Nanobody design against a Papaver stress-inducible protein

The target is a stress-inducible protein from Papaver, possibly a single domain of it: MKGAEAFQEKQYSLAALWYSKALEIAPTDATLLSNRSSCHAYKQKGLEALKDATECISLRPDWPKAHYRAGVALSILKMYGKAADAFLKGLKLDPENKELEDAFRMLMKLD

The starting nanobody, numbered sequentially along its chain, is: QVQLQESGGGLVQPGGSLRLSCAASGTTFSTNLVGWYRQAPGKERELVASIGSSGNTYYAESVEGRFTISRDNVKNTLYLQMNSLKPEDTAMYYCRDADTRSWGQGTQVTVSS

Here is the predicted structure of the unmutated complex.
């Protein structure tokens, strides 16, 4: 996939463009929305990342990754109460998920 | 100006119970990530429990099953019910609001025979 190749090369804007092209063809593909949310998050585009993650949740509410994407986007937006809720929702769906556990713990760590 | 005021600490025997409170002003707990931390002498401050805006909770393994975090959104107050207390729970307990990066001054809990 051309978007995945761009992502692996850390060309996140290019990856997002390819995912956007794919979404024109398959607008309800939750995997594509999750991938584009990740691209936006790497670019620190919190609002765009959240929009894609929210649509991803709407399509797949029982998918832990969708809630992870929302938590990351909300953290970029500094909405930490809502970010924690998103990560904890993902953990409720997959209690042994280390990615979600680590993200939640990082959120709660303070200096 | 955010102010967090803890209360409810004290001296208690092993197996006893305490209920901590944290009254907040200048912030709204119902929309924030809020929680309890503790710090024993010579140790790092550690997360004890937290509660998110939708009411989902998290507990440190060492307190799960014994402690219960809760929130009263009308009173803007965070609680920690501590049951089956052990000497290792002895610490200064702090209220934390992550969204405002605010800490309370702490309340001492001492569990001793």
């Amino acid at each position: 996939m051309k978007g995945a190749e761009a992502f692996q090369e850390k060309q996140y804007s290019l990856a997002a463009l390819w995912y956007s092209k794919a979404l024109e063809i398959a607008p309800t593909d939750a995997t594509l929305l999750s991938n584009r949310s990740s691209c936006h998050a790497y670019k620190q585009k919190g609002l765009e990342a959240l929009k894609d993650a929210t649509e991803c949740i709407s399509l797949r509410p029982d998918w832990p990754k969708a809630h992870y994407r929302a938590g990351v986007a909300l953290s970029i937006l500094k909405m930490y109460g809502k970010a924690a809720d998103a990560f904890l929702k993902g953990l409720k769906l997959d209690p042994e998920n280390k990615e979600l556990e680590d993200a939640f713990r990082m959120l709660m760590k303070l200096d | 100006q955010v102010q967090l005021q803890e209360s409810g600490g004290g001296l208690v025997q092993p197996g006893g119970s305490l209920r901590l409170s944290c009254a907040a002003s200048g912030t709204t707990f119902s929309t924030n990530l809020v929680g309890w931390y503790r710090q024993a002498p010579g140790k790092e401050r550690e997360l004890v429990a937290s509660i998110g805006s939708s009411g989902n909770t998290y507990y440190a393994e060492s307190v799960e099953g014994r402690f219960t975090i809760s929130r009263d959104n009308v009173k803007n107050t965070l609680y920690l019910q501590m049951n089956s207390l052990k000497p290792e729970d002895t610490a200064m307990y702090y209220c934390r609001d992550a969204d405002t990066r605010s800490w309370g001054q702490g309340t001492q809990v001492t569990v001793s025979s």

All structures and outcomes here come from computer prediction and are not laboratory measurements.

The first step makes Y58V in the binder's CDR2, and predicted binding is essentially unchanged. Valine rests against the target's Phe104 as tyrosine does, which suggests that a small nonpolar side chain suffices for this contact. The starting design remains the incumbent, the best design so far.

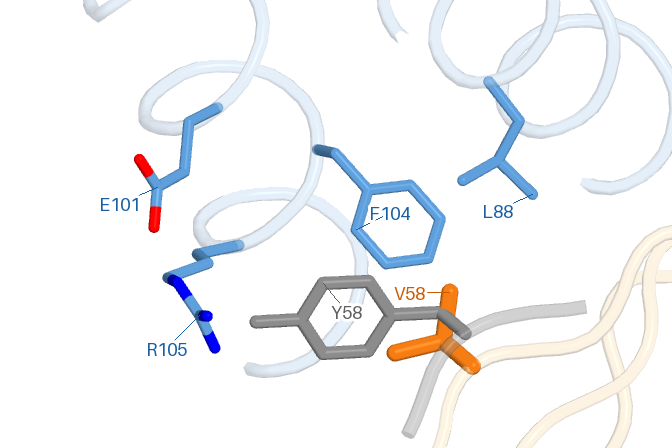
Y58V beside the target's Glu101 and Phe104, with the old side chain gray, the new one orange and target residues blue. Here and below, any dashes link polar atoms that lie close in one sampled model; the text follows the consensus of the predictions, so the two can differ.

S53P and N56L, made together in CDR2, give a large predicted gain. Pro53 trades serine's hydrogen bonds to the target's Asp85 for packing against Gly81 and Asp85. Asn56 touches only the target's Leu88, while Leu56 also reaches Lys89 and Lys92, whose long carbon stems can suit a nonpolar neighbor. The broader packing plausibly helps, though the step does not separate the changes. Both enter the incumbent.

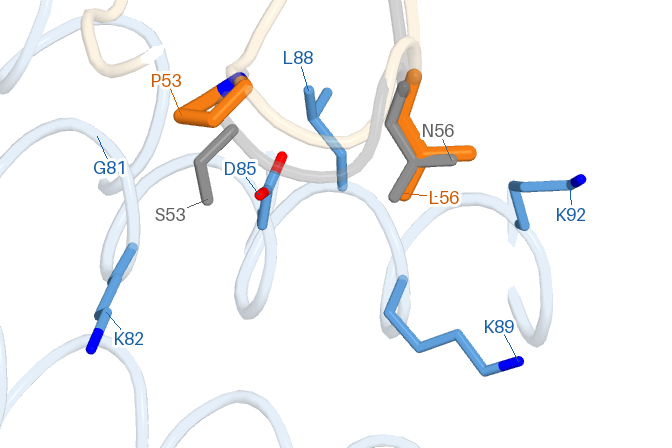
S53P and N56L near the target's Gly81, Asp85, Leu88, Lys89 and Lys92.

With S54Y, also in CDR2, predicted binding is sharply reduced. Ser54 hydrogen bonds to the target's Asp85 through both backbone and side chain, whereas the tyrosine variant cannot be placed reliably on the target. The ring may be too bulky to preserve that arrangement, and serine stays.

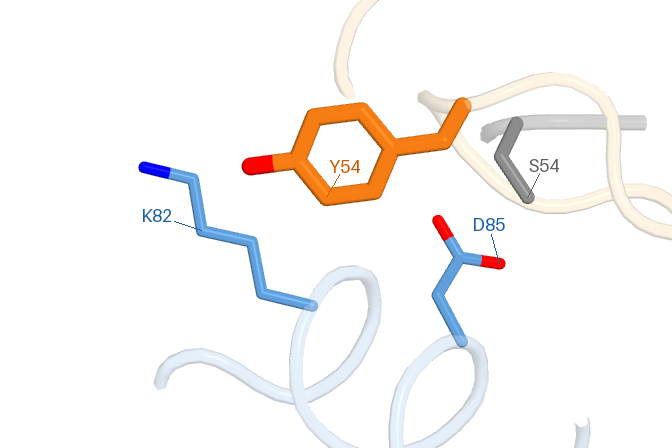
S54Y with the target's Lys82 and Asp85.

Combining S54Y with L56V is strongly disfavored by the calculation. Again no dependable complex emerges, so the fate of Leu56's contacts with the target's Leu88, Lys89 and Lys92 is unknown. Tyr54 alone does similar damage, leaving little to learn about Val56 except that it offers no rescue. Neither is kept.

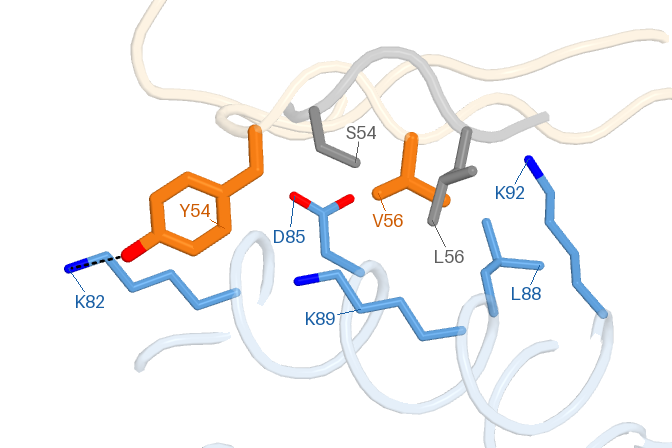
S54Y and L56V near the target's Asp85, Leu88, Lys89 and Lys92.

The next step pairs P53S with S54T and yields a poorer predicted binder. Ser53 regains its hydrogen bonds to the target's Asp85, and Thr54 keeps those of Ser54 while adding packing. Elsewhere, the binder's Leu33, Ser50 and Tyr58 lose touch with the target's Phe104, Met108 and Glu101, respectively. A shift in the loop could be responsible, but neither change can be singled out. The incumbent stands.

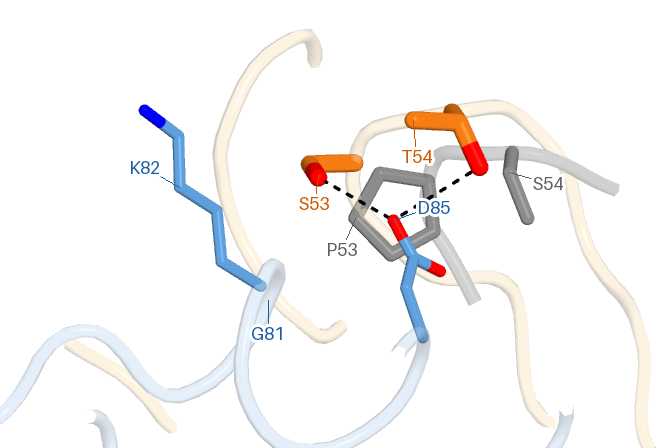
P53S and S54T beside the target's Gly81, Lys82 and Asp85.

S54G brings a large predicted loss, and the complex can no longer be modelled with confidence. Glycine removes the hydroxyl that bonds to the target's Asp85 and probably loosens the loop. Bulk alone therefore cannot explain this position's sensitivity: next to Pro53, it seems to need serine's particular mix of small size and polarity. Ser54 is retained.

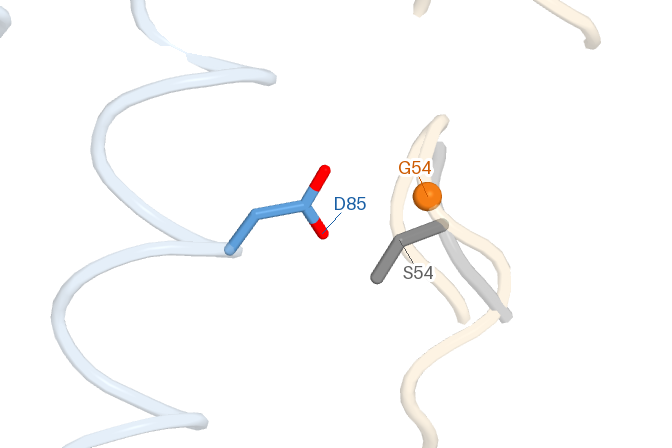
S54G next to the target's Asp85.

In CDR1, L33H improves predicted binding. Histidine keeps leucine's contacts with the target's Ala84, Phe104 and Met108 and exchanges Leu107 for Gly81. Its flat, polar ring may suit a spot where nonpolar surface borders the acidic Asp85. The binder's Thr57 also gains a backbone hydrogen bond to the target's Lys92, while Tyr58 moves onto Leu88 and away from Glu101 and Arg105. His33 joins the incumbent.

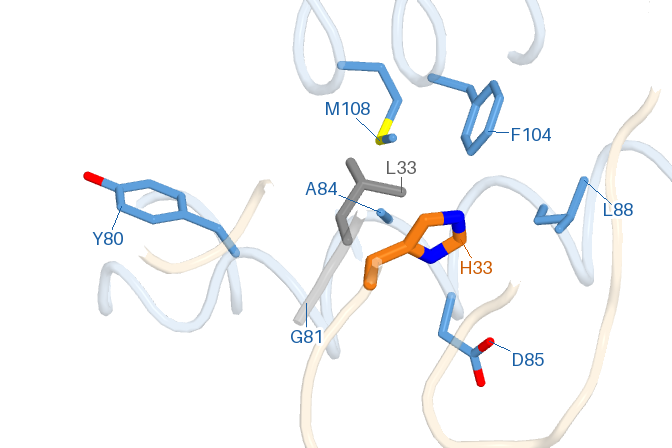
L33H among the target's Gly81, Ala84, Asp85, Phe104 and Met108.

P53S, this time alone and in the presence of His33, is computed to be highly favorable. Proline only leans on the target's Asp85, whereas serine bonds to it through its hydroxyl and its backbone NH, a group proline lacks. The binder's His33 now bonds to Asp85 too, although Ser54 gives up its side-chain bond. The earlier loss with Ser53 may thus reflect Thr54 or the absence of His33. Ser53 is carried forward.

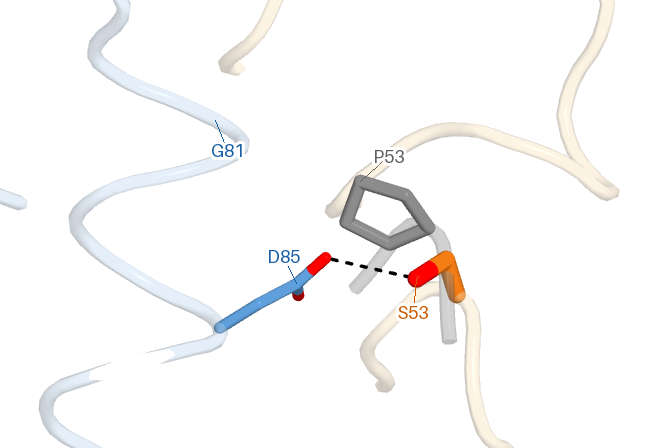
P53S with the target's Gly81 and Asp85.

Making G52D in CDR2 and A98I in CDR3 leaves predicted binding about level. Both original residues only graze the target. Ile98 packs against the target's Tyr80, Gly81 and Met108, and Asp52 against Asp85 and Leu88, but this brings two negative charges close together. The binder also loses Ser53's backbone bond to Asp85 and Arg96's salt bridge to Asp111. Gains and costs may cancel, and neither change is adopted.

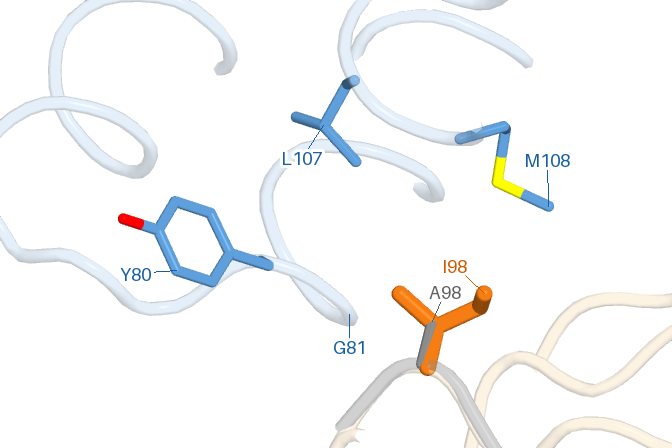
A98I facing the target's Tyr80, Gly81, Leu107 and Met108.

T57Q in CDR2 makes no appreciable difference to predicted binding. Either residue bonds to the target's Lys92 through its backbone, which probably explains why the side chain matters little. Thr57 stays.

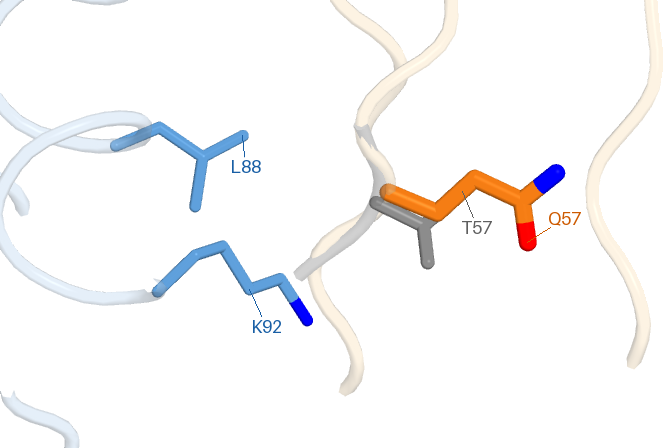
T57Q near the target's Leu88 and Lys92.

Together, G52V in CDR2 and R96L in CDR3 make a much poorer predicted binder. Val52 presses against the target's Ala84, Asp85 and Leu88, and the binder's His33 loses its hold on Gly81 and Asp85. Leu96 merely packs on the target's Leu110, giving up arginine's salt bridge to Asp111 and its bonds to the backbone of Met108 and Leu110. Either disruption could contribute, and both changes are dropped.

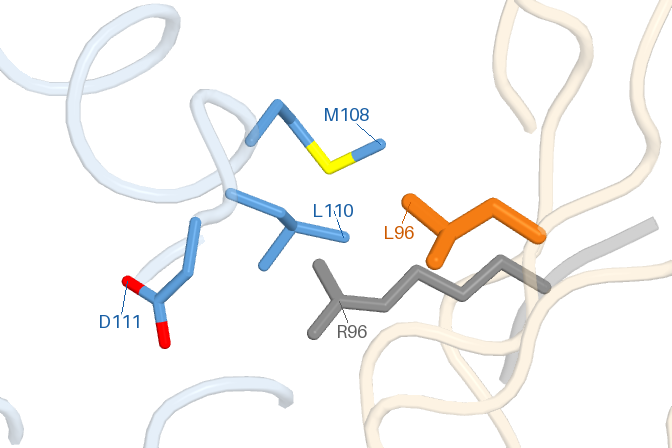
R96L beside the target's Met108, Leu110 and Asp111.

For G52S alone, the calculation shows no real preference. Serine turns glycine's slight touch on the target's Asp85 into a packing contact and leaves the other contacts intact. There appears to be room for a small side chain here, but the incumbent keeps Gly52.

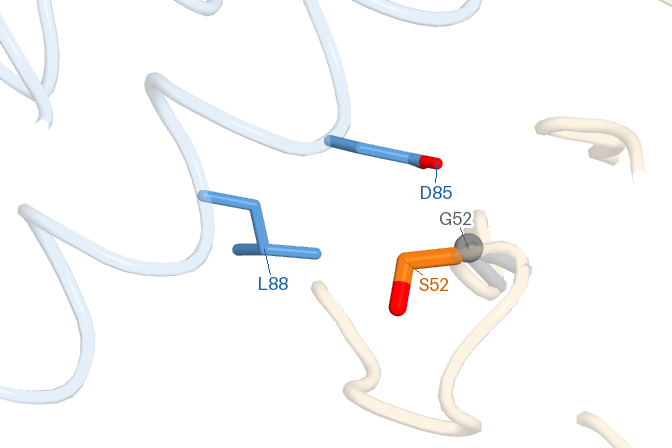
G52S with the target's Asp85 and Leu88.

R96I is roughly neutral for predicted binding. Like leucine, isoleucine replaces arginine's polar bonds with packing on the target's Leu110, which the binder's Arg101 and Trp103 now touch as well. Those bonds therefore look replaceable. This points toward Val52 in the earlier paired loss, though leucine and isoleucine need not behave alike. Arg96 remains.

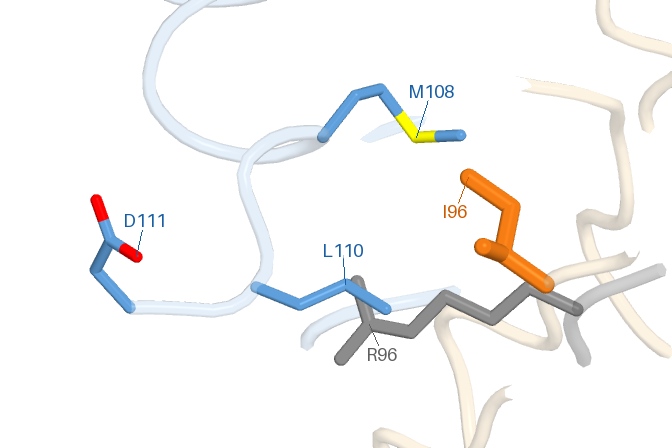
R96I near the target's Met108, Leu110 and Asp111.

Predicted binding also holds steady with R101L in CDR3. Leucine keeps arginine's packing on the target's Tyr80 but loses its contacts with Asp111, and the salt bridge from the binder's Arg96 disappears too. Bonds to Asp111, at the probably mobile end of the target chain, seem to add little. The change is not kept.

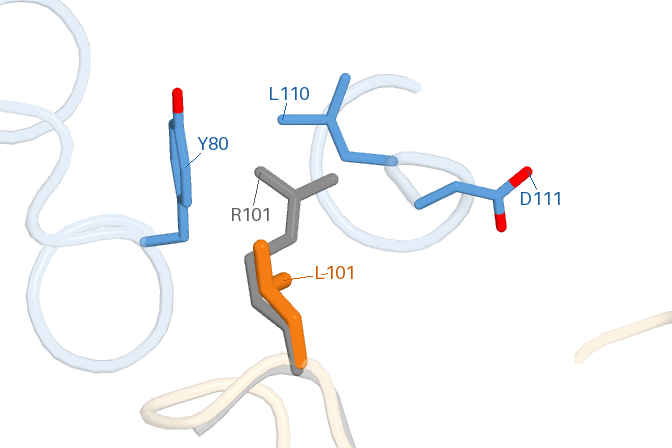
R101L with the target's Tyr80, Leu110 and Asp111.

After S53A, predicted binding is about the same. Alanine keeps the backbone hydrogen bond to the target's Asp85 and gives up the one from the hydroxyl. Serine's advantage over proline may therefore lie mainly in the backbone, through its NH or the loop shape it allows. The incumbent keeps serine.

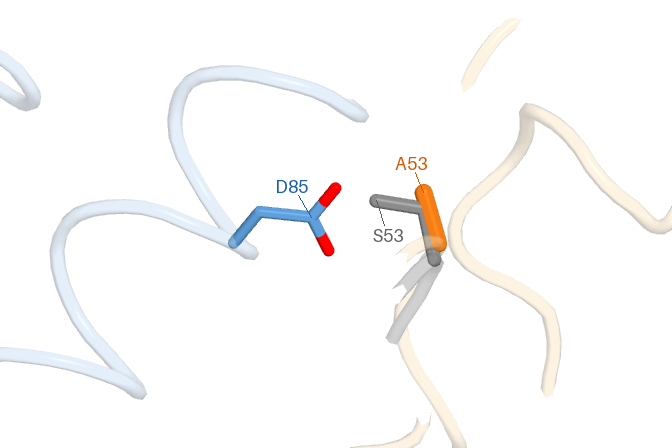
S53A next to the target's Asp85.

S50A in CDR2 is computed to be unfavorable. Serine and alanine both barely reach the target's Phe104 and Met108, and the only new contact is between the binder's His33 and the target's Leu88. The contacts do not explain the loss. Ser50 stays.

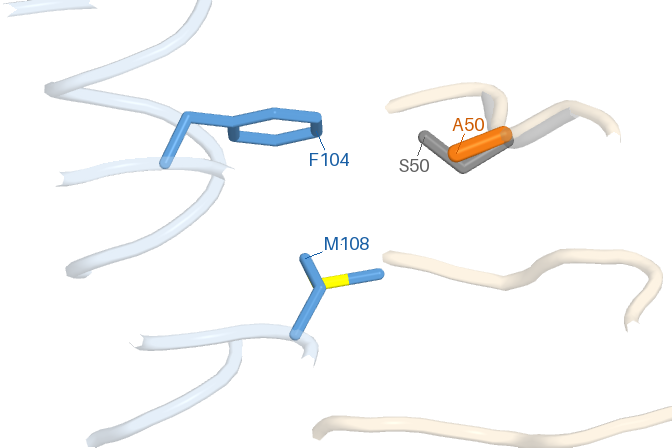
S50A near the target's Phe104 and Met108.

Pairing S53N with A98S reduces predicted binding. Asn53 preserves serine's hydrogen bonds to the target's Asp85 and adds packing, while Ser98 bonds to Asp111 in place of alanine's faint contacts with Tyr80, Gly81 and Met108. Meanwhile the binder's His33 loses the target's Met108, and Arg101 loses Tyr80. The new polar bond may be a poor trade for that packing, but the responsible change is not isolated. Neither is carried forward.

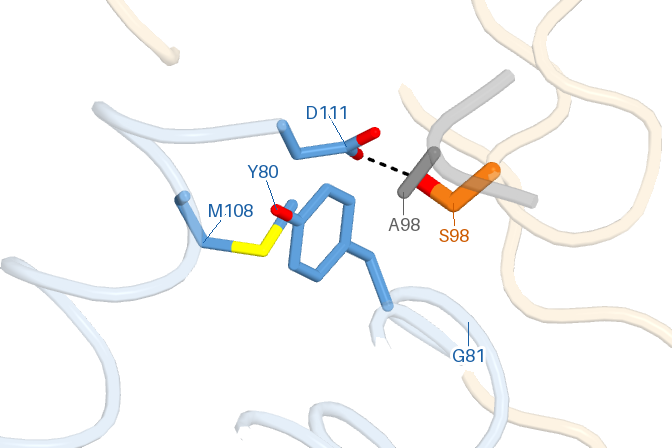
A98S among the target's Tyr80, Gly81, Met108 and Asp111.

The best design overall differs from the start only by L33H and N56L, since position 53 returns to serine. It is a far better predicted binder, with a confidently modelled interface: QVQLQESGGGLVQPGGSLRLSCAASGTTFSTNHVGWYRQAPGKERELVASIGSSGLTYYAESVEGRFTISRDNVKNTLYLQMNSLKPEDTAMYYCRDADTRSWGQGTQVTVSS

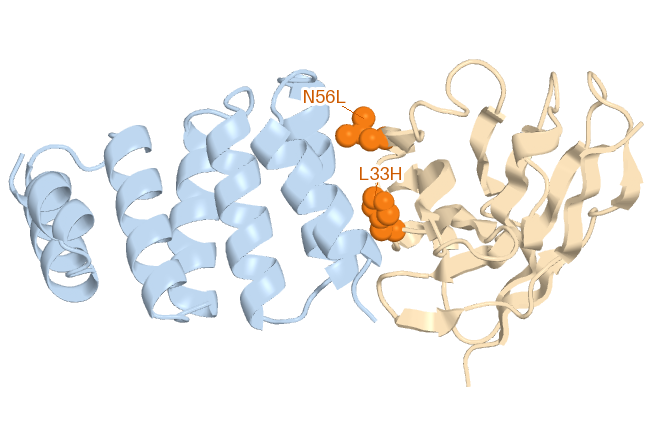
The final complex, with the target pale blue, the binder pale orange and the side chains that differ from the start as orange spheres.

The predictions favor a binder that offers hydrogen bonds to the target's Asp85 and covers the nonpolar helical surface around it. Histidine at binder position 33 does both, bonding to Asp85 while packing on Ala84, Phe104 and Met108. Beside it, position 53 does best with a small residue that has a backbone NH, either serine or alanine. Leucine at 56 covers the target's Leu88, Lys89 and Lys92, and arrives with a large predicted gain, although that change is never tested alone. The binder's Tyr58 and framework Leu47 extend the packing over Phe104, and framework Tyr37 bonds to the backbone of the target's Met108.

The calculations also favor keeping serine at binder positions 50 and 54. The changes to avoid are alanine at 50 and tyrosine or glycine at 54, bearing in mind that those two are tested only alongside Pro53. Position 52 is safest as glycine or serine, with valine suspect. Binder positions 57, 96 and 101 each tolerate a quite different side chain without a predicted gain, and polar bonds to the target's Asp111 appear to matter less than the fit around Asp85 and the neighboring nonpolar surface.